An antibody Fv against a bacterial phosphotransferase IIA component

The target is a putative lichenan-specific phosphotransferase enzyme IIA component from bacteria: MIKMTEEMEMICFQLIANSGAAKSAYLEALELAKTGQKQAAQAKLDEAEECFVLAHQVHSELIQKEASGQQTPVSLLLMHAEDQMASVEVVQLLVRELMAVHQAK

The starting binder is an antibody Fv with a heavy chain (HC) and a light chain (LC): VH: QVQLQQSGPRLVRPSQTLSLTCAISGDSINSIDGINNWIRQSPSRGLEWLGYTAYFDYWKNDYAVSVKSRITVNPDTSRNQFTLQLNSVTPEDTALYYCARREIEGGGDYWGQGTLVTVSS VL: QSALTQPASVSGSPGQSITISCTGTSSDIELLKFLSWYQQHPDKAPKVLLYYARNRASGVSSRFSGSKSGNTASLTISGLQAEDQADYHCSSLGLNLKWVFGGGTKLTVL

Predicted starting complex, target first:
């Protein structure tokens, strides 16, 4: 099994950390919206989107490396990083929908 | 809910090896998101990170430069624990020692209760 | 020697707001991304207040808030209370997973 380089480990940590920060900020925004704090909720949504964009930027670097023919090692760390990326995309969609429901009340 | 419980001696003689153990409950030591750390605190140095062990499909360790020549941090998956060994201690190693587990994804961390270790004759 | 610089002490009166800074070097901009704030009462382990610079940990009062700008993160405590008297630490986990701590700030409530 090919061992990950330190560069690949850092990419995976960036994916995990930015996805986690985005997810936490999305969930905080929903809690603020549920208690009527609309401006604070929007500020948290903006924070979540910033982390989401950073995660996608890091992920794009990985995709470009693979498209250029560089081998990406398969590892549990990389699979975990990809899972966290997918998870935050689902959280983003659900938070947007749930905030819209609370707005319509 | 993750909890960390420390054990080990509170008095160590100069030139001996300081050994501490941290037991984890509520999560597996080898979960891929968890970084298992030792930190110490003294009035003169404040909080000082010493090193970690973590599982990334292989066990990875890293240590603070200040102690790198004397320190080992080892996982024990069968007991769900990790240990600190600090060799050749001097009175400057007297400190309150903590273990701490950091989760990268959630940003959360969990701390043991602390063990005050005195290094003296 | 800490890579994160905090004031040694701050003070405030009950009901006021106070801010504690945590400054990295220009080469440590990534440290602010993973910055955490801790409260530590005497003889207790540190308790996390904020992570990722701004996110409150579970059960932490909204009186605690975080911000960052440039190389500096800030912890703000509004509505200061007597039980807020404690040591406050910032820390960060670098991309090399080395944990870095600030020097700590003693908050006195007068």
């Amino acid at each position: 099994m090919i061992k990950m380089t330190e560069e690949m480990e850092m990419i995976c940590f960036q994916l995990i950390a930015n996805s986690g920060a985005a997810k936490s900020a999305y969930l905080e925004a929903l809690e603020l919206a549920k208690t009527g704090q609309k401006q604070a909720a929007q500020a948290k949504l903006d924070e979540a989107e910033e982390c989401f964009v950073l995660a996608h930027q890091v992920h794009s670097e990985l995709i470009q490396k693979e498209a250029s023919g560089q081998q990406t090692p398969v590892s549990l760390l990389l699979m975990h990083a990809e899972d966290q990326m997918a998870s935050v995309e689902v959280v983003q969609l659900l938070v947007r929908e749930l905030m819209a429901v609370h707005q319509a009340k | 809910q993750v909890q960390l419980q420390q054990s080990g001696p509170r008095l160590v003689r100069p030139s001996q090896t300081l050994s501490l153990t941290c037991a984890i409950s509520g999560d597996s030591i080898n979960s891929i998101d968890g970084i298992n750390n030792w930190i110490r605190q003294s009035p003169s140095r404040g909080l000082e990170w010493l090193g970690y062990t973590a599982y990334f499909d292989y066990w990875k360790n890293d240590y603070a430069v200040s102690v790198k020549s004397r320190i080992t941090v080892n996982p024990d998956t069968s007991r769900n624990q990790f240990t600190l060994q600090l060799n050749s201690v001097t009175p400057e190693d007297t400190a309150l020692y903590y273990c701490a587990r950091r989760e990268i994804e959630g940003g959360g961390d969990y701390w043991g209760q602390g063990t005050l270790v005195t290094v003296s004759s | 020697q800490s890579a994160l610089t905090q004031p040694a002490s701050v003070s405030g009166s009950p009901g006021q707001s106070i801010t504690i800074s945590c400054t990295g070097t220009s080469s440590d901009i990534e440290l602010l991304k993973f910055l955490s704030w801790y409260q530590q009462h005497p003889d207790k382990a540190p308790k996390v207040l904020l992570y990722y610079a701004r996110n409150r940990a579970s059960g932490v009062s909204s009186r605690f808030s975080g911000s960052k700008s440039g190389n500096t993160a800030s912890l703000t405590i509004s509505g200061l209370q007597a039980e807020d008297q404690a040591d406050y630490h910032c820390s960060s986990l670098g991309l090399n997973l080395k944990w870095v701590f600030g020097g700590g700030t003693k908050l006195t409530v007068l």

The site is mostly helical. The HC loops cover a largely hydrophobic patch formed by the target's Phe13, Ile16, Leu76, Leu77 and His80, while the LC lies over its small Ala17, Gly20 and Ala21. Around them, the target's Glu9, Lys23, Glu28 and Glu47 form salt bridges with the antibody.

Binder residues carry an HC or LC label, and unlabelled residues belong to the target. Numbering runs sequentially along each chain, not by an antibody scheme. Every structure and binding outcome here comes from computation, and none from experiment.

What happens with LC R54K, which trades one positive side chain for another in CDR-L2?

Result: Predicted binding is essentially unchanged. LC Arg54 forms a salt bridge with Glu47, whereas lysine only grazes Lys44 and Glu47. That particular bridge seems dispensable, at least while the positive charge remains, and the starting design stays.

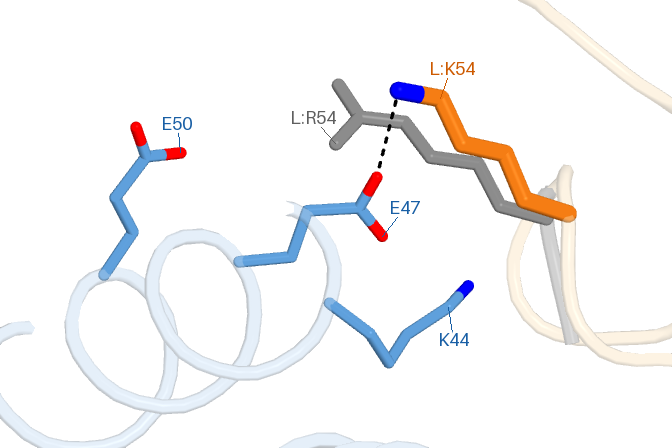
LC R54K beside Lys44, Glu47 and Glu50, with the old side chain in gray, the new one in orange and target residues in blue. Dashes in these pictures mark polar contacts in a single prediction; the text follows the consensus of the predictions, so the two can differ.

Does LC F34L, removing an aromatic ring from CDR-L1, make a difference?

Result: There is no real change in predicted binding. Leucine rests on Ala17 as LC Phe34 does, suggesting that this contact does not require a ring. The substitution is not kept.

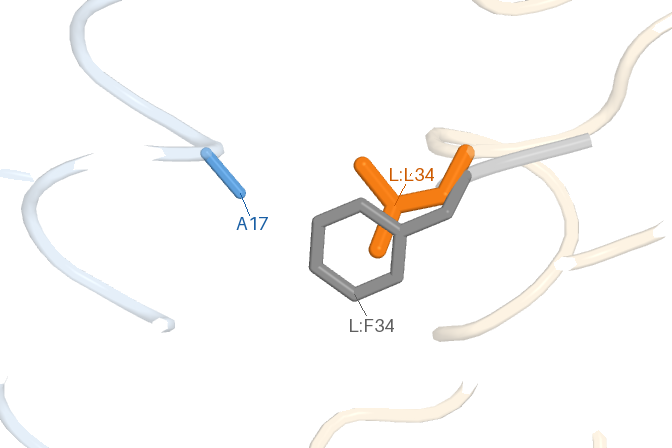
LC F34L next to the target's Ala17.

What does HC E105S do in CDR-H3?

Result: Predicted binding is improved. HC Glu105 lies against Ile16 and Gln84 and forms a salt bridge with Lys23, while serine retains only the Gln84 contact. Lost contacts do not explain a gain, but one possibility is that a long, charged side chain costs more to fit and strip of water here than its bridge repays. This becomes the best design so far.

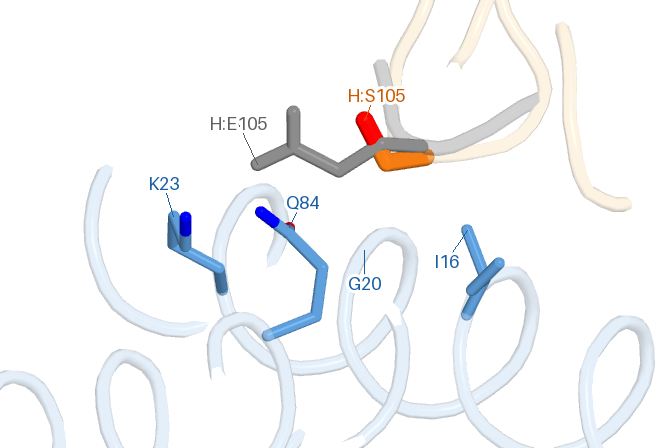
HC E105S among Ile16, Gly20, Lys23 and Gln84.

With that serine in place, how does HC I32L fare in CDR-H1?

Result: It leaves predicted binding about the same. HC Ile32 touches Leu76, Leu77 and His80. Leucine, which branches farther from the backbone, gives up Leu77, while HC Asp57 gains a hydrogen bond to the Leu76 backbone. The trade looks even, and isoleucine stays.

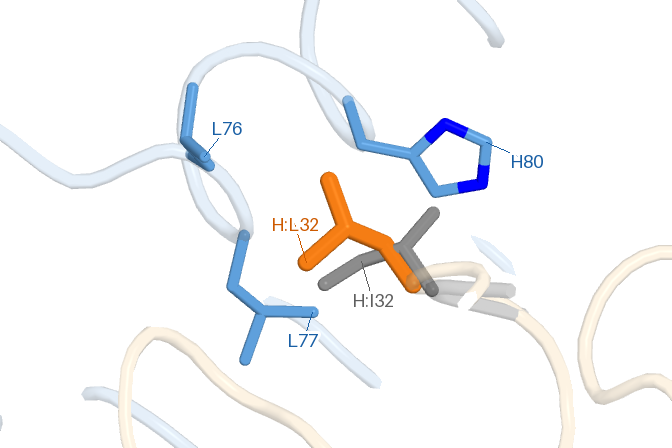
HC I32L against Leu76, Leu77 and His80.

What about HC D33N+F56Y, which removes a charge from CDR-H1 and adds a hydroxyl to CDR-H2?

Result: The pair reduces predicted binding and is dropped. HC Asp33 sits against His80 and hydrogen-bonds to it, but asparagine only brushes His80 and Ile16. HC Tyr56 keeps the phenylalanine's contacts with Phe13 and Leu77. Elsewhere, HC Asp57 gains contact with Ser75 and the Leu76 backbone, and LC Tyr52 shifts from Ala17 to Gly20. The lost His80 bond is a plausible cause, though neither substitution is isolated.

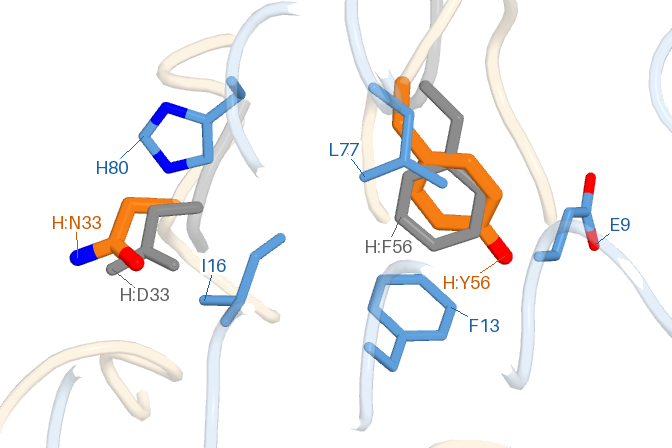
HC D33N+F56Y with Glu9, Phe13, Ile16, Leu77 and His80.

How does the interface respond to HC I32T+S105R?

Result: Predicted binding is greatly reduced. The antibody can no longer be placed reliably, so its new contacts are unknown. Threonine brings a hydroxyl to the position facing Leu76, Leu77 and His80, and arginine puts a long, charged side chain back beside Gln84. Either could be responsible, and neither is kept.

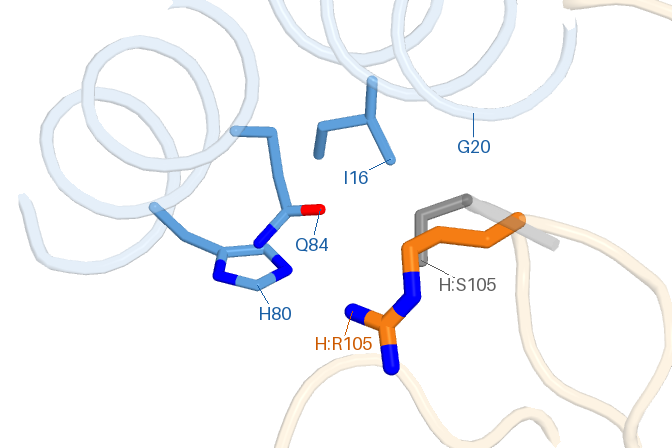
HC S105R near Ile16, Gly20, His80 and Gln84.

What follows from HC Y55F, which takes a hydroxyl out of CDR-H2?

Result: Predicted binding is effectively unchanged. HC Tyr55 only skims Leu76, and phenylalanine makes no lasting contact, as might be expected of a peripheral position. HC Asp57 picks up Ser75 and the Leu76 backbone bond, while HC Lys60 stops packing against Glu9. Tyrosine stays.

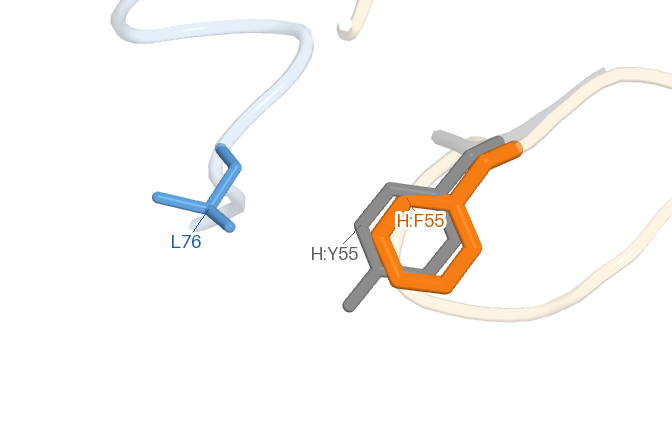
HC Y55F beside Leu76.

What happens when HC I32L+D33Q+D57M is combined with LC L97Y?

Result: This design sharply reduces predicted binding and is set aside. It has no trustworthy bound structure. HC I32L is neutral alone, so suspicion falls on the others, which alter the HC Asp33 bond to His80, the HC Asp57 contacts with Met1 and Leu76, and the LC Leu97 packing against Phe13.

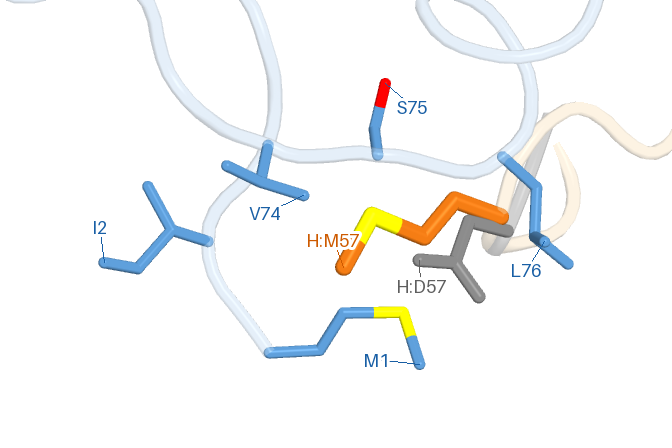
HC D57M, laid onto the earlier design's pose, near Met1, Ser75 and Leu76.

How does HC S105R do alongside LC L97F in CDR-L3?

Result: Predicted binding is again much reduced, and the pair is discarded. Both substitutions add bulk, one where HC Ser105 meets Gln84 and the other where LC Leu97 meets Phe13, and no dependable pose emerges. Both designs with HC Arg105 fare badly, which hints at limited room there, but each carries another change.

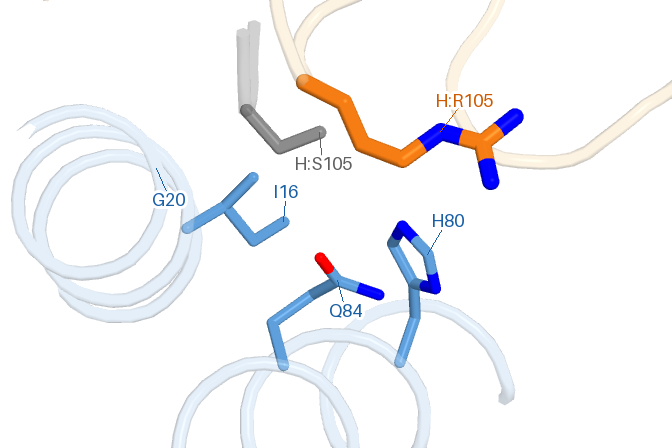
HC S105R with the target's Ile16, Gly20, His80 and Gln84.

Does shortening a side chain with HC I32V matter?

Result: Predicted binding stays roughly level. Valine branches as isoleucine does and still reaches Leu76, Leu77 and His80. The patch appears to accept several aliphatic shapes, and the best design so far stands.

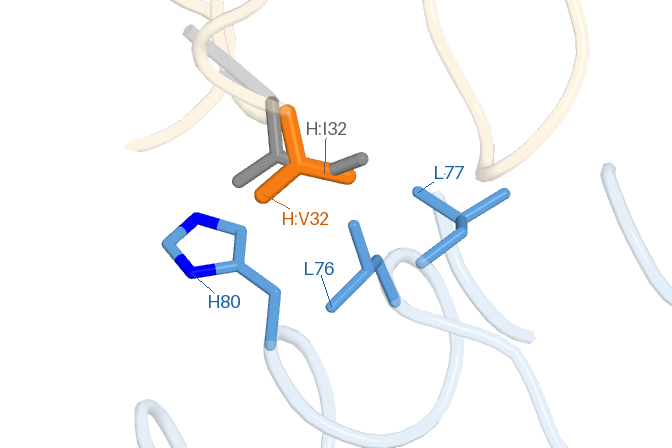
HC I32V facing Leu76, Leu77 and His80.

What comes of HC D33N+Y58A+I104V together with LC N96R?

Result: There is a large reduction in predicted binding, and nothing is carried forward. The pose is too uncertain to read. Alanine removes the HC Tyr58 side chain that lies on Lys3 and hydrogen-bonds to Glu9, and the His80 partner HC Asp33 changes again. HC Ile104 shrinks over Phe13, Ile16 and Ala17, while LC Asn96, marginally touching Met10, becomes large and charged. Their effects cannot be separated.

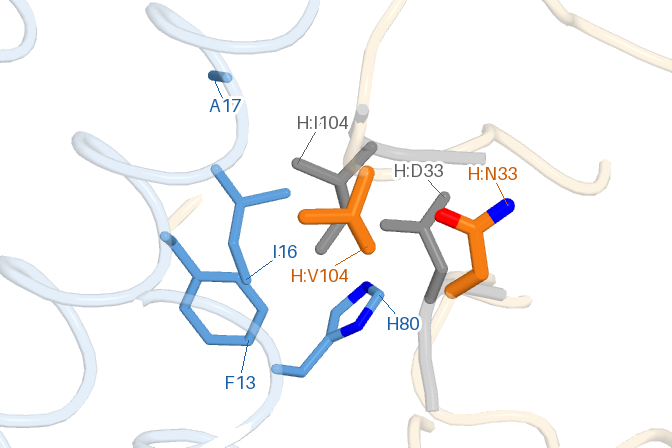
HC D33N+I104V with Phe13, Ile16, Ala17 and His80.

And HC D57F+Y58L with LC R56H+L97Y?

Result: Predicted binding is strongly reduced, so these are dropped too. Leucine cannot make the HC Tyr58 hydrogen bond to Glu9, and a shorter, mostly neutral histidine is unlikely to preserve the LC Arg56 salt bridge with Glu28. The other substitutions put rings at positions facing Met1, Leu76 and Phe13. Without a reliable pose, these remain possible causes only.

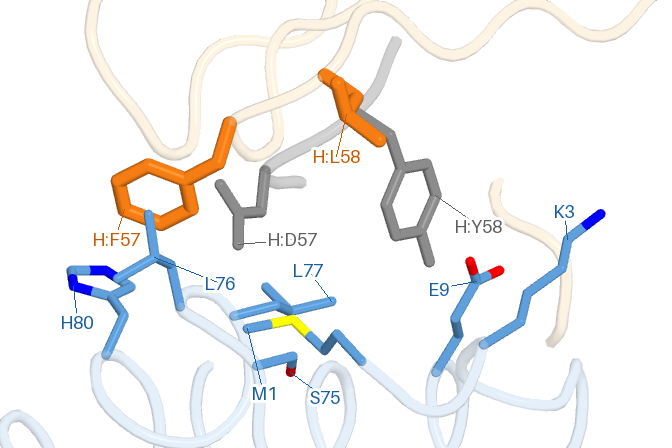
HC D57F+Y58L near Met1, Lys3, Glu9 and Leu76.

What does HC I32L+F56I do at the hydrophobic patch?

Result: It improves predicted binding. HC Ile56 keeps the ring's contacts with Phe13 and Leu77 and also reaches Glu9. HC Leu32 holds Leu76 and His80 but releases Leu77. HC Asp57 gains Ser75 and the Leu76 backbone bond, though it also does so in designs that bring no benefit. Because HC I32L alone is neutral, HC F56I probably drives the gain, perhaps because a branched side chain fits better than a flat ring. Both join the best design so far.

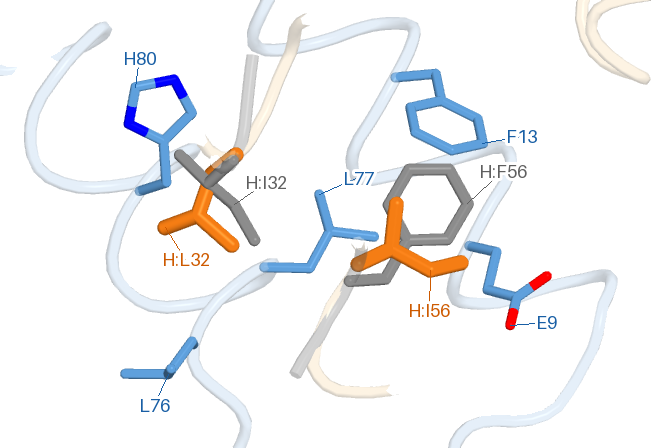
HC I32L+F56I among Glu9, Phe13, Leu76, Leu77 and His80.

From this new base, what is the effect of HC D33R+I56E?

Result: Predicted binding is steeply reduced, and the pair is rejected. No credible pose remains. Glutamate would place a negative charge against Phe13 and Leu77 and near the like-charged Glu9. Arginine reverses the charge and adds length where HC Asp33 now lightly touches Ile16 and His80. Either could be unfavorable.

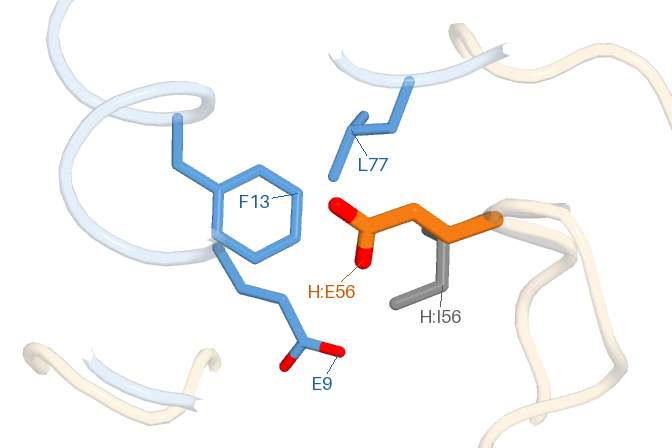
HC I56E, laid onto the earlier design's pose, beside Glu9, Phe13 and Leu77.

How does HC L32F+I56H+Y58Q fare with LC Y52F?

Result: Predicted binding is reduced, and the best design so far stands. HC Phe32 still meets Leu76 and His80, and HC His56 keeps Phe13 and Leu77 but loses Glu9. HC Gln58 holds neither Lys3 nor Glu9. LC Phe52 keeps Ala21 and trades Ala17 for Gly20, while LC Arg54 loses a salt bridge it has formed with Glu50. The looser hold around Glu9 may contribute, but no single substitution can be blamed.

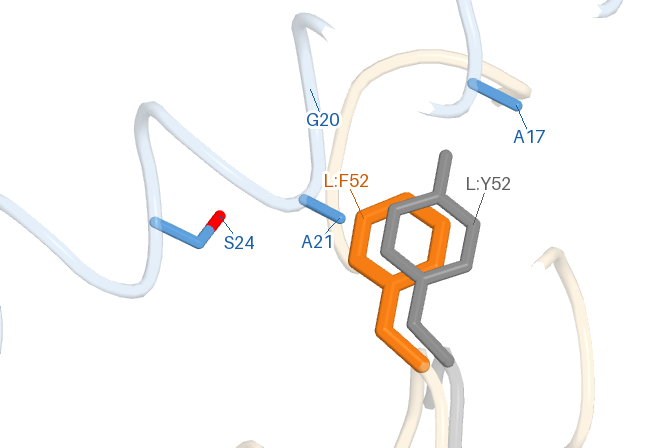
LC Y52F over Ala17, Gly20, Ala21 and Ser24.

What does HC L32Q do on its own?

Result: This single substitution greatly reduces predicted binding. Glutamine retains the leucine's contact with Leu76 but loses His80. Farther away, LC Arg54 loses its Glu50 bridge and LC Tyr52 gains Gly20. Since isoleucine, leucine and valine perform alike here, a polar amide seems poorly suited to this hydrophobic patch. Leucine stays.

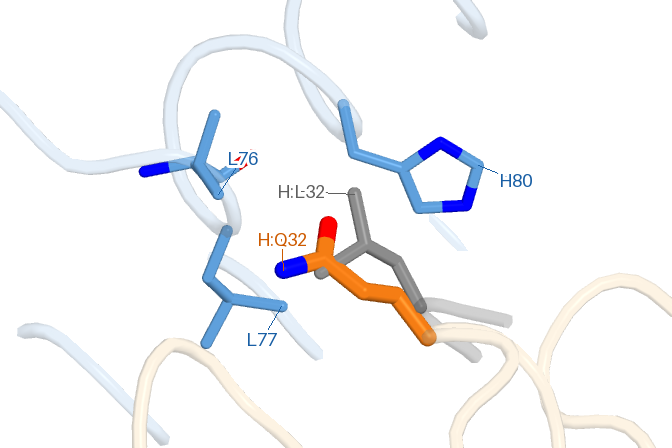
HC L32Q beside Leu76, Leu77 and His80.

What happens with LC F34Y+R54E?

Result: Predicted binding is far lower, and neither change is adopted from this design. The complex cannot be modelled with confidence. Tyrosine adds a hydroxyl to the ring on Ala17. Glutamate replaces LC Arg54, which lies along Glu47 and pairs with Glu50, so repulsion between acids is a reasonable suspect.

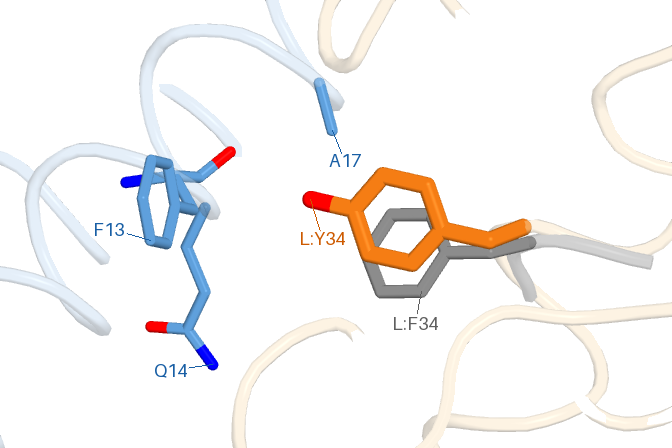
LC F34Y, laid onto the earlier design's pose, near Phe13, Gln14 and Ala17.

What about HC I104V with LC K33V+F34Y+L95I?

Result: Predicted binding is improved, and all four substitutions are kept. HC Val104 preserves the contacts with Phe13, Ile16 and Ala17. LC Val33 settles against Ala17 and Asn18, where lysine only grazes Asn18 and Leu54. LC Tyr34 stays on Ala17 and adds a hydrogen bond to the Phe13 backbone, while LC Ile95 gives up the leucine's contacts with Met10 and Gln14. Elsewhere, HC Tyr58 gains packing against Glu9 and LC Tyr52 against Gly20, and LC Tyr51 loses its bond to Ser24.

The closer fit of CDR-L1 may explain the gain, though no substitution is isolated. LC Tyr34 is evidently tolerated here, which points toward LC R54E as the problem in the previous design.

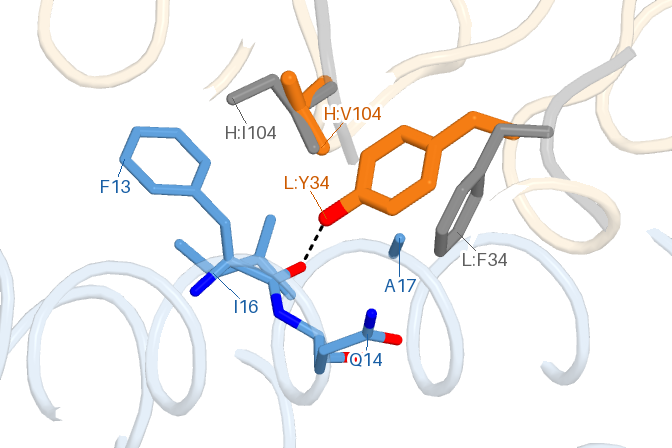
HC I104V and LC F34Y with Phe13, Gln14, Ile16 and Ala17.

The best design overall carries HC I32L+F56I+I104V+E105S and LC K33V+F34Y+L95I: VH: QVQLQQSGPRLVRPSQTLSLTCAISGDSINSLDGINNWIRQSPSRGLEWLGYTAYIDYWKNDYAVSVKSRITVNPDTSRNQFTLQLNSVTPEDTALYYCARREVSGGGDYWGQGTLVTVSS VL: QSALTQPASVSGSPGQSITISCTGTSSDIELLVYLSWYQQHPDKAPKVLLYYARNRASGVSSRFSGSKSGNTASLTISGLQAEDQADYHCSSLGINLKWVFGGGTKLTVL

Its predicted binding is greatly improved over the start, and its interface is modelled with moderate confidence.

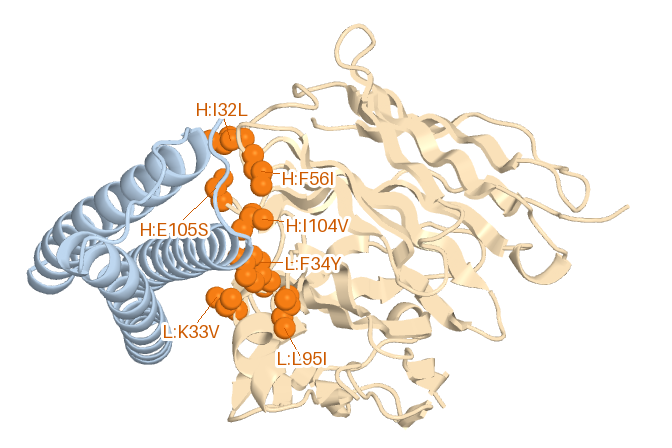
The whole final complex, with the target in pale blue, the binder in pale orange and side chains that differ from the start as orange spheres.

Against this target, the predictions favor compact aliphatic side chains over the patch of Phe13, Ile16, Leu76, Leu77 and His80. That means leucine, isoleucine or valine at HC 32, isoleucine at HC 56, and valine or isoleucine at HC 104. Beside Gln84, a small serine at HC 105 is preferred to glutamate, even at the cost of a salt bridge. The best design covers the helix around Ala17 with LC Val33, LC Tyr34 and LC Tyr52, and keeps LC Leu97 against Met10 and Phe13.

Around that core, the predictions favor keeping matched polar partners: HC Asp33 for His80, HC Asp57 for the Leu76 backbone and HC Tyr58 for Glu9. Positive side chains meet the acidic rim, with HC Lys60 at Glu6 and Glu9, LC Arg56 at Glu28, and LC Arg54 at Glu47 and Glu50.

The clearest thing to avoid is a polar side chain such as glutamine at HC 32. Evidence from combined substitutions, which is less certain, also argues against arginine at HC 105, polar or charged groups at HC 56, an acid at LC 54, aromatic rings at LC 97, and replacing HC Asp33 or HC Tyr58.